Nanobody variants against a LysR family substrate-binding protein

The target was the LysR family transcriptional regulator substrate-binding protein from Lactobacillus delbrueckii.

Target sequence: MQRYQYVLVVAEDSPLAQLDEIRIAQIKDTPLIMRHKHFLSRTSLDRLFAKTGFQPTKKLIVDNIDATLQLVRQGMGVSYLMDIAVENVPGIKAIPLVPSQRSYCYSSLGIRENFIPNEVQKQYLEILKKNQDLN

Starting nanobody, numbered sequentially along the chain: QVQLQESGGGVVGPGGSLRLACAFSGRADKFVRSAWFRQTPGEERDFVAAIMSNVWPFSYGDFVEGRFTITRDNAKNTVNLQMNFLKPEDTADYYCAAHRYGWMLIAEYYWGQGTQVTVSS

In silico complex, binder last:
Amino acid sequence: MQRYQYVLVVAEDSPLAQLDEIRIAQIKDTPLIMRHKHFLSRTSLDRLFAKTGFQPTKKLIVDNIDATLQLVRQGMGVSYLMDIAVENVPGIKAIPLVPSQRSYCYSSLGIRENFIPNEVQKQYLEILKKNQDLN
Amino acid sequence: QVQLQESGGGVVGPGGSLRLACAFSGRADKFVRSAWFRQTPGEERDFVAAIMSNVWPFSYGDFVEGRFTITRDNAKNTVNLQMNFLKPEDTADYYCAAHRYGWMLIAEYYWGQGTQVTVSS
Repeated sequence: MQRYQYVLVVAEDSPLAQLDEIRIAQIKDTPLIMRHKHFLSRTSLDRLFAKTGFQPTKKLIVDNIDATLQLVRQGMGVSYLMDIAVENVPGIKAIPLVPSQRSYCYSSLGIRENFIPNEVQKQYLEILKKNQDLN
Repeated sequence: QVQLQESGGGVVGPGGSLRLACAFSGRADKFVRSAWFRQTPGEERDFVAAIMSNVWPFSYGDFVEGRFTITRDNAKNTVNLQMNFLKPEDTADYYCAAHRYGWMLIAEYYWGQGTQVTVSS
């Protein structure tokens, strides 16, 4: 069982990169780069919005992780991803949320044989598999 | 105080081509980071393409599938999007976006007014 934490990812030259932890409302004026509604990271983020009442002023939808990281690295916005997705990514800094706003994903190394992933789950498993290969 | 103006939108048949341009003015300069997004009514803005400032790699949304090309013309201070093999699902308002760090490293985000692309079936 591996635990993955959702974190805010920013460009390393961003003023936000100096923070040890962040409240989601601190990004109110920063574009938030997000996945489509079918992705687990988006579901976790939407729960955070419901819990805190926070809504970003600008939402930008990106349909792949590599483009997401490139846009973050350029400073075009910030994103909300699992920590494993950004491990050892140059030009990016991962900032944990304050404890009351943290969210985690738990994953088994094995997938049950009768499990048939949907498109959101396929993207999720591919990210985990890719990052495990990089480790 | 970067001002962005998109142009080049219009109506085209399926399989057609359009070239969008984003002109920068005001405090715009050659280190401004830029991208194209698109939006249909009631939806969120989708990423189309960006020019990466540090190594000139191009980044595209997966839906582009090699049909679009982003380029930068530093002499004209424009960022262009060549769109080929257009499909009806490419119908949207296309927005140019830019980012820079301004005074005291405060992030500055800029958007144009958009240019409409319609691909009629």

Every structure here was predicted, and every verdict on binding came from scoring those modelled interfaces, with nothing measured.

1. The first variant combined I51->Q in CDR2 with Y101->W and Y109->P in CDR3, and it scored below the starting design. Of the three original residues, only Y109 had a lasting contact, resting against the target's P31 and M76. Proline could offer little of that broad ring surface, a plausible cost, but the variant could not be placed reliably on the target and the blame could not be divided.

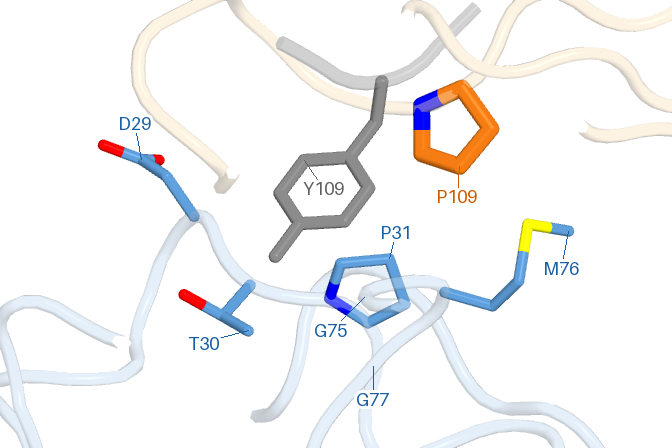
Y109->P near target P31, G75 and M76, with the old side chain in gray, the new one in orange and target residues in blue. The close-ups each come from a single predicted structure, whose polar contacts are dashed; the text counts only contacts that most of the models share.

2. Tried alone, I51->Y was predicted to be deleterious. I51 had made no consistent contact with the target, and the variant's binding mode was uncertain, so contacts did not explain the loss. This position usually faces into a nanobody's core, where a bulky tyrosine, or the earlier polar glutamine, might have disturbed the support for CDR2.

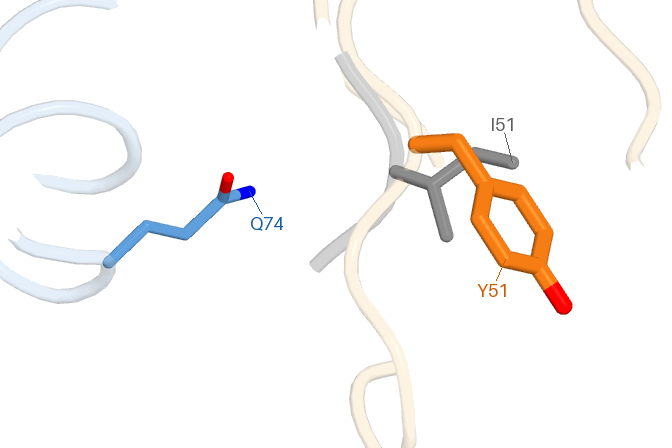
I51->Y, shown with target Q74.

3. The CDR1 substitution R33->I also scored below the starting design. Arginine had lain against the target's Q74 and hydrogen-bonded to its backbone, at the end of a helix. No dependable complex emerged with isoleucine, whose short, branched, nonpolar side chain may have been a poor match for this polar spot.

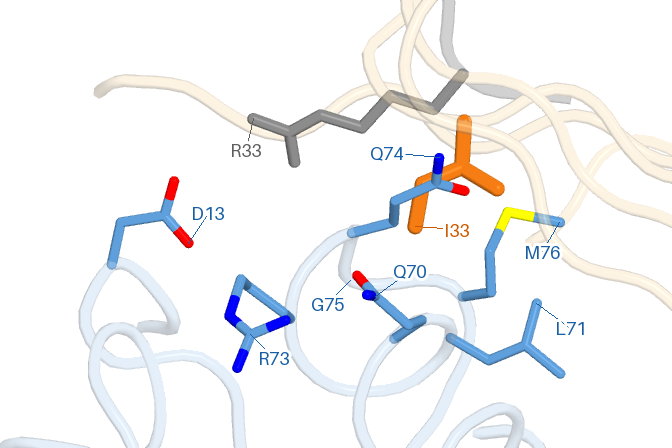
R33->I, with target Q70, L71, Q74 and M76 among the residues drawn.

4. Y109->R, in CDR3, was predicted to be deleterious, and the starting design remained the current lead. The tyrosine had covered target P31 and M76, two nonpolar side chains well suited to an aromatic partner. The variant's placement was unreliable, but putting a flexible, charged group on that patch was a likely reason for the drop.

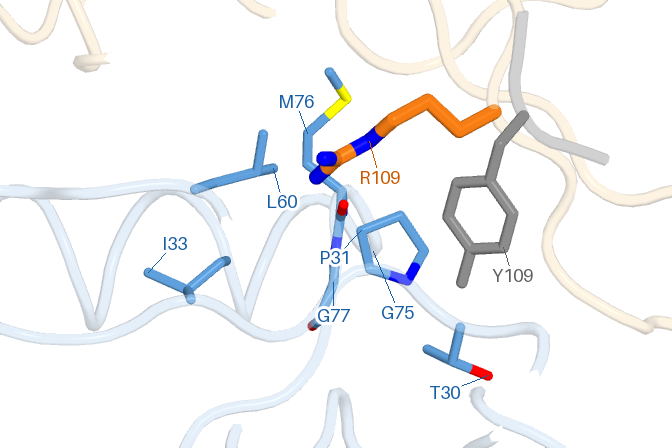
Y109->R beside target P31, L60 and M76.

5. With Y101->R in CDR3, the variant scored above the starting design and became the current lead. Neither tyrosine nor arginine held a persistent contact with the target in these models. The gain belonged to this single substitution, although the contacts gave no reason for it.

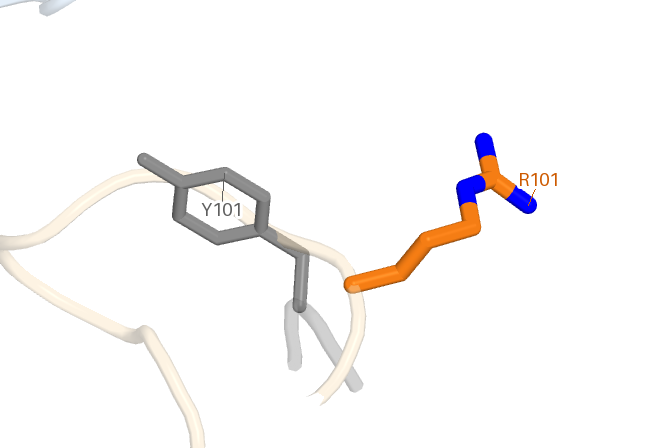
Y101->R, with no target residue near enough to be drawn.

6. F31->I and R33->I in CDR1, together with W103->P in CDR3, scored far below the current lead. R33 had rested on target Q74 and W103 on target P15, while F31 had no regular partner. The new complex was too uncertain to interpret. R33->I had already been unfavorable alone, and trading a large ring for a backbone-restricting proline may have added to the damage.

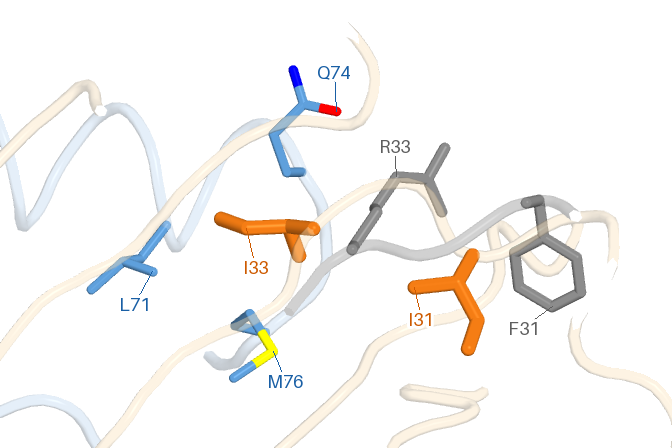
R33->I and F31->I near target L71, Q74 and M76.

7. The CDR3 substitution M104->S was predicted to be neutral and was not kept. Methionine had leaned on the target's T30, and the smaller serine gave up that contact. Since the loss made no clear difference, this bit of packing probably contributed little.

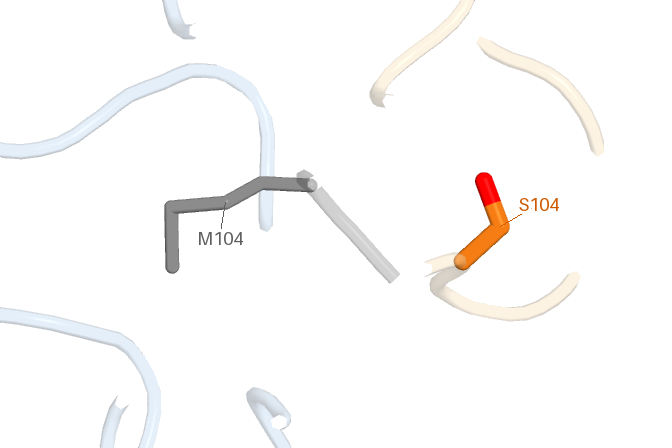
M104->S, with no target residue within drawing range.

8. Three CDR2 substitutions, M52->Q, P57->S and S59->M, were together predicted to be strongly deleterious. The original residues had lined one target helix, with M52 against Q74, P57 grazing Q70 and S59 against A67. The variant found no convincing position on the target. A more polar residue at 52, a looser loop at 57 or a longer side chain at 59 could each have contributed.

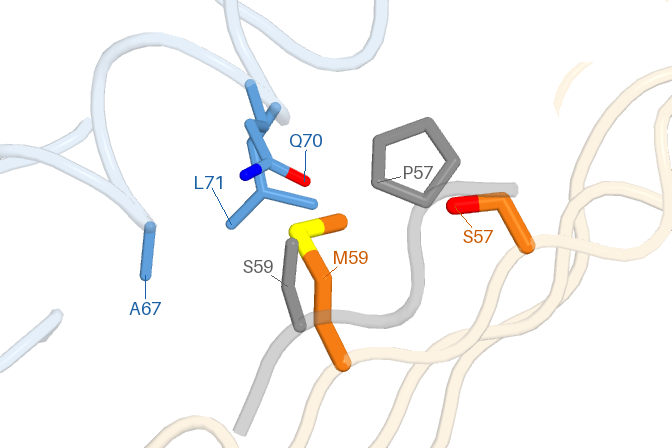
S59->M and P57->S alongside target A67, Q70 and L71.

9. Pairing P57->A with S59->F in CDR2 gave a variant that scored far below the current lead. Again the model was too doubtful to show what replaced the light contact of P57 with target Q70, or the packing of S59 on target A67. Phenylalanine may have been too large for the space beside the helix, but its effect was not separated from the loss of proline.

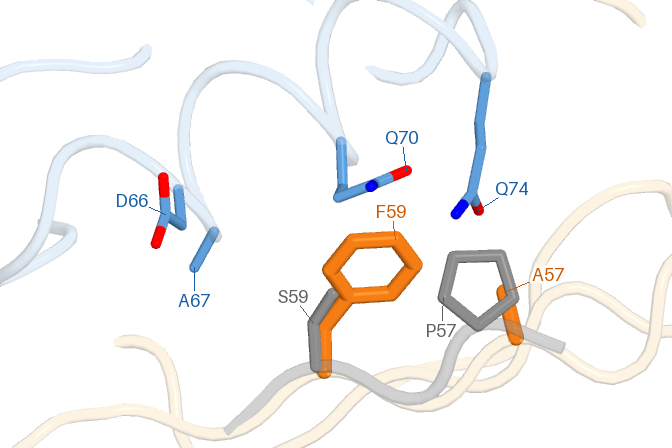
S59->F and P57->A with target D66, A67, Q70 and Q74.

10. V32->R in CDR1, with W56->D and F58->E in CDR2, scored far above the current lead, and all three were carried forward. None of the old side chains had engaged the target consistently. Afterwards D56 formed a hydrogen bond with target Q74, whose amide is a natural donor for a carboxylate, while R32 and E58 still had no fixed partners. The bond may have helped, as may replacing unused hydrophobic groups with charged ones, but no substitution could be credited individually.

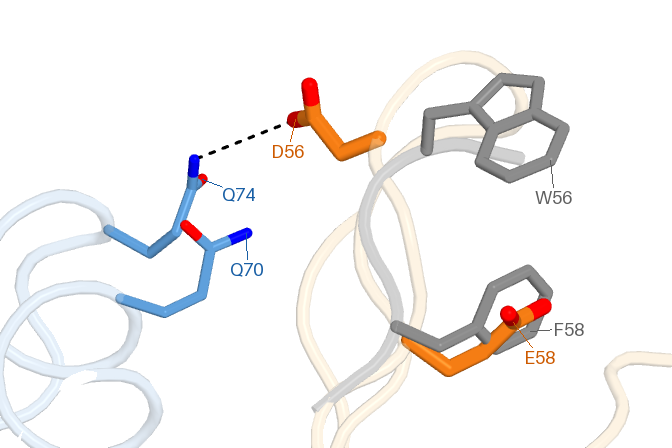
W56->D and F58->E, shown with target Q70 and Q74.

11. The next variant carried R33->D in CDR1, M52->F in CDR2 and Y109->F in CDR3. It was predicted to be beneficial and took over as the current lead. Where M52 had rested only on target Q74, F52 spread across Q70, L71 and Q74, a stretch of helix that could seat a flat ring. F109 kept the contacts with target P31 and M76, suggesting that the tyrosine hydroxyl was dispensable. D33 merely brushed target Q74 and lost arginine's hydrogen bonds to it, so those bonds were not essential in this combination.

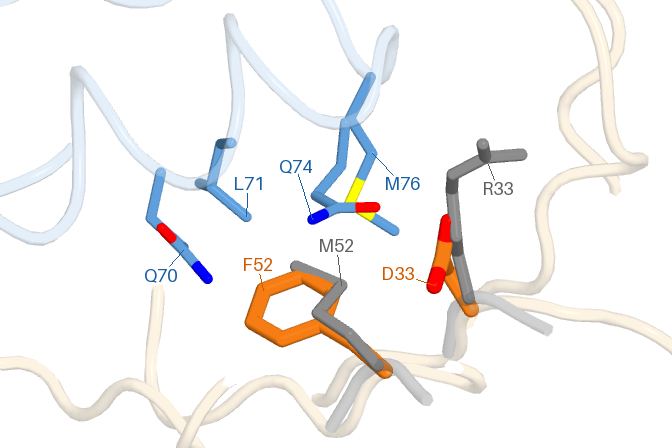
M52->F and R33->D next to target Q70, L71, Q74 and M76.

12. S59->I in CDR2 and A107->P in CDR3 scored level with the current lead and were left behind. Isoleucine extended serine's contact with target A67 to Q70 and L71, and proline came lightly against target G75, where alanine had had no partner. Meanwhile the binder's F52 lost its contact with L71. The two side chains may simply have traded the same helix surface. Position 59 could evidently accept some added size, despite the earlier results with methionine and phenylalanine.

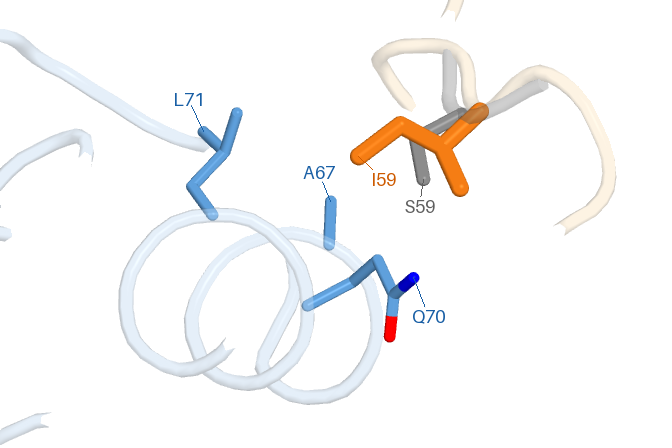
S59->I beside target A67, Q70 and L71.

13. On its own, P57->G in CDR2 was predicted to be neutral, leaving the current lead unchanged. The faint contact with target Q70 disappeared, as did the hydrogen bond from binder D56 to target Q74, while binder D33 and F52 both gained packing on target M76. Proline thus seemed dispensable here. That pointed suspicion toward the accompanying substitutions in variants 8 and 9, though those had used different replacements in an earlier background.

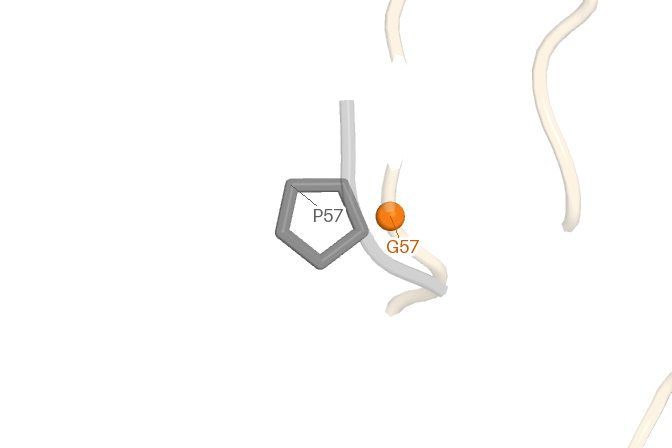
P57->G, with no target residue close enough to appear.

14. S34->E in CDR1 and L105->Y in CDR3 scored above the current lead, and both were kept. Position 34 had no stable target contact before or after, and position 105 only exchanged a glancing contact with target D29 for one with P15. However, the nanobody shifted on the target. Its R101 now formed a salt bridge with target D13, and its D33 settled against target Q74 and M76, while the D56 hydrogen bond to Q74 was lost. The benefit was probably indirect, arising from this new seating, and could not be assigned to either substitution.

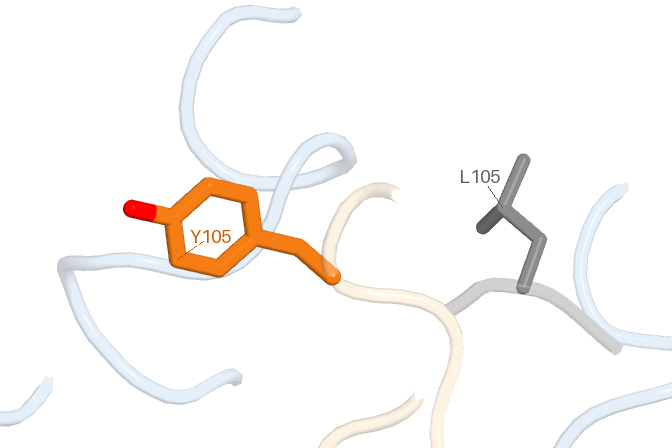
L105->Y, with no target residue near enough to be shown.

15. Combining D33->L in CDR1 with H99->S in CDR3 was predicted to be strongly deleterious. Leucine retained aspartate's packing on target Q74 and M76. Histidine, however, had hydrogen-bonded to the backbone of target G75 and packed against G75 and M76, whereas serine only skimmed Q74, G75 and M76. New contacts from binder R32, including a salt bridge to target D13, and from F37 to target M76 did not compensate. Serine was probably too short to replace histidine, although leucine may have shared the blame, given how isoleucine had fared at 33.

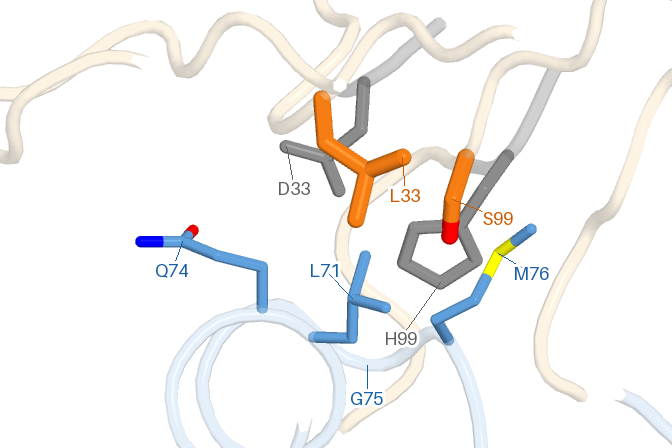
D33->L and H99->S with target L71, Q74, G75 and M76.

16. The CDR2 reversion F52->M scored below the current lead. Methionine still reached target Q70, L71 and Q74 but missed M76, which the ring had also covered. Binder S59 gained a hydrogen bond to target Q70, while D33 lost its packing on target Q74 and N54 lost its hydrogen bond to the same residue. This single change showed a predicted preference for phenylalanine, perhaps because its rigid ring bridged the helix and the following loop and steadied its neighbors.

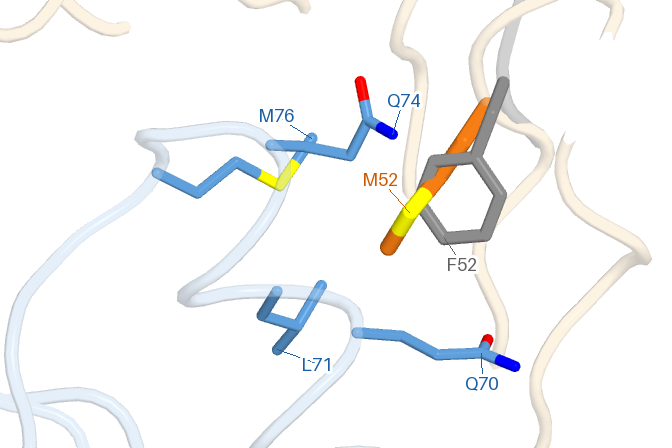
F52->M against target Q70, L71, Q74 and M76.

The best design overall was variant 14, which scored far above the start and had a confidently predicted interface. It carried V32->R, R33->D, S34->E, M52->F, W56->D, F58->E, Y101->R, L105->Y and Y109->F.

Final sequence: QVQLQESGGGVVGPGGSLRLACAFSGRADKFRDEAWFRQTPGEERDFVAAIFSNVDPESYGDFVEGRFTITRDNAKNTVNLQMNFLKPEDTADYYCAAHRRGWMYIAEFYWGQGTQVTVSS

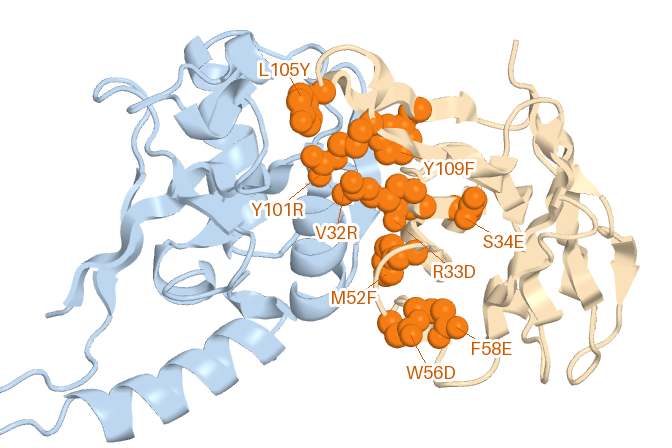
The whole final complex, with the target in pale blue, the binder in pale orange and side chains that differ from the start as orange spheres.

In the predictions, much of this interface was carried by the nanobody framework. R45 and F47 made backbone hydrogen bonds with I61 on a target strand, and F47 also packed against target V62, A67 and L71. F37 and W111 covered target L60, E44 formed salt bridges with target R42 and K59, and D46 hydrogen-bonded to target H36. Binder Y60, D62 and F63 added hydrogen bonds to the target loop at D63 and N64. These positions were never varied, so their importance was inferred from contacts alone.

In the CDRs, the predictions favored aromatic rings at 52, across target Q70, L71, Q74 and M76, and at 109, over target P31 and M76. They favored keeping histidine at 99 to reach the target's G75 backbone, and arginine at 101, which ultimately paired with target D13. Around target Q74, the better designs had a charged residue at 33, and in the best design N54 supplied a hydrogen bond. Acidic residues at 56 and 58 were favored as part of a group, while 57 and 104 tolerated smaller side chains. The models argued against tyrosine at 51, arginine at 109, methionine in place of F52 and aliphatic residues at 33. With less certainty, because these changes came in combinations, they also disfavored shrinking H99 and placing methionine or phenylalanine at 59.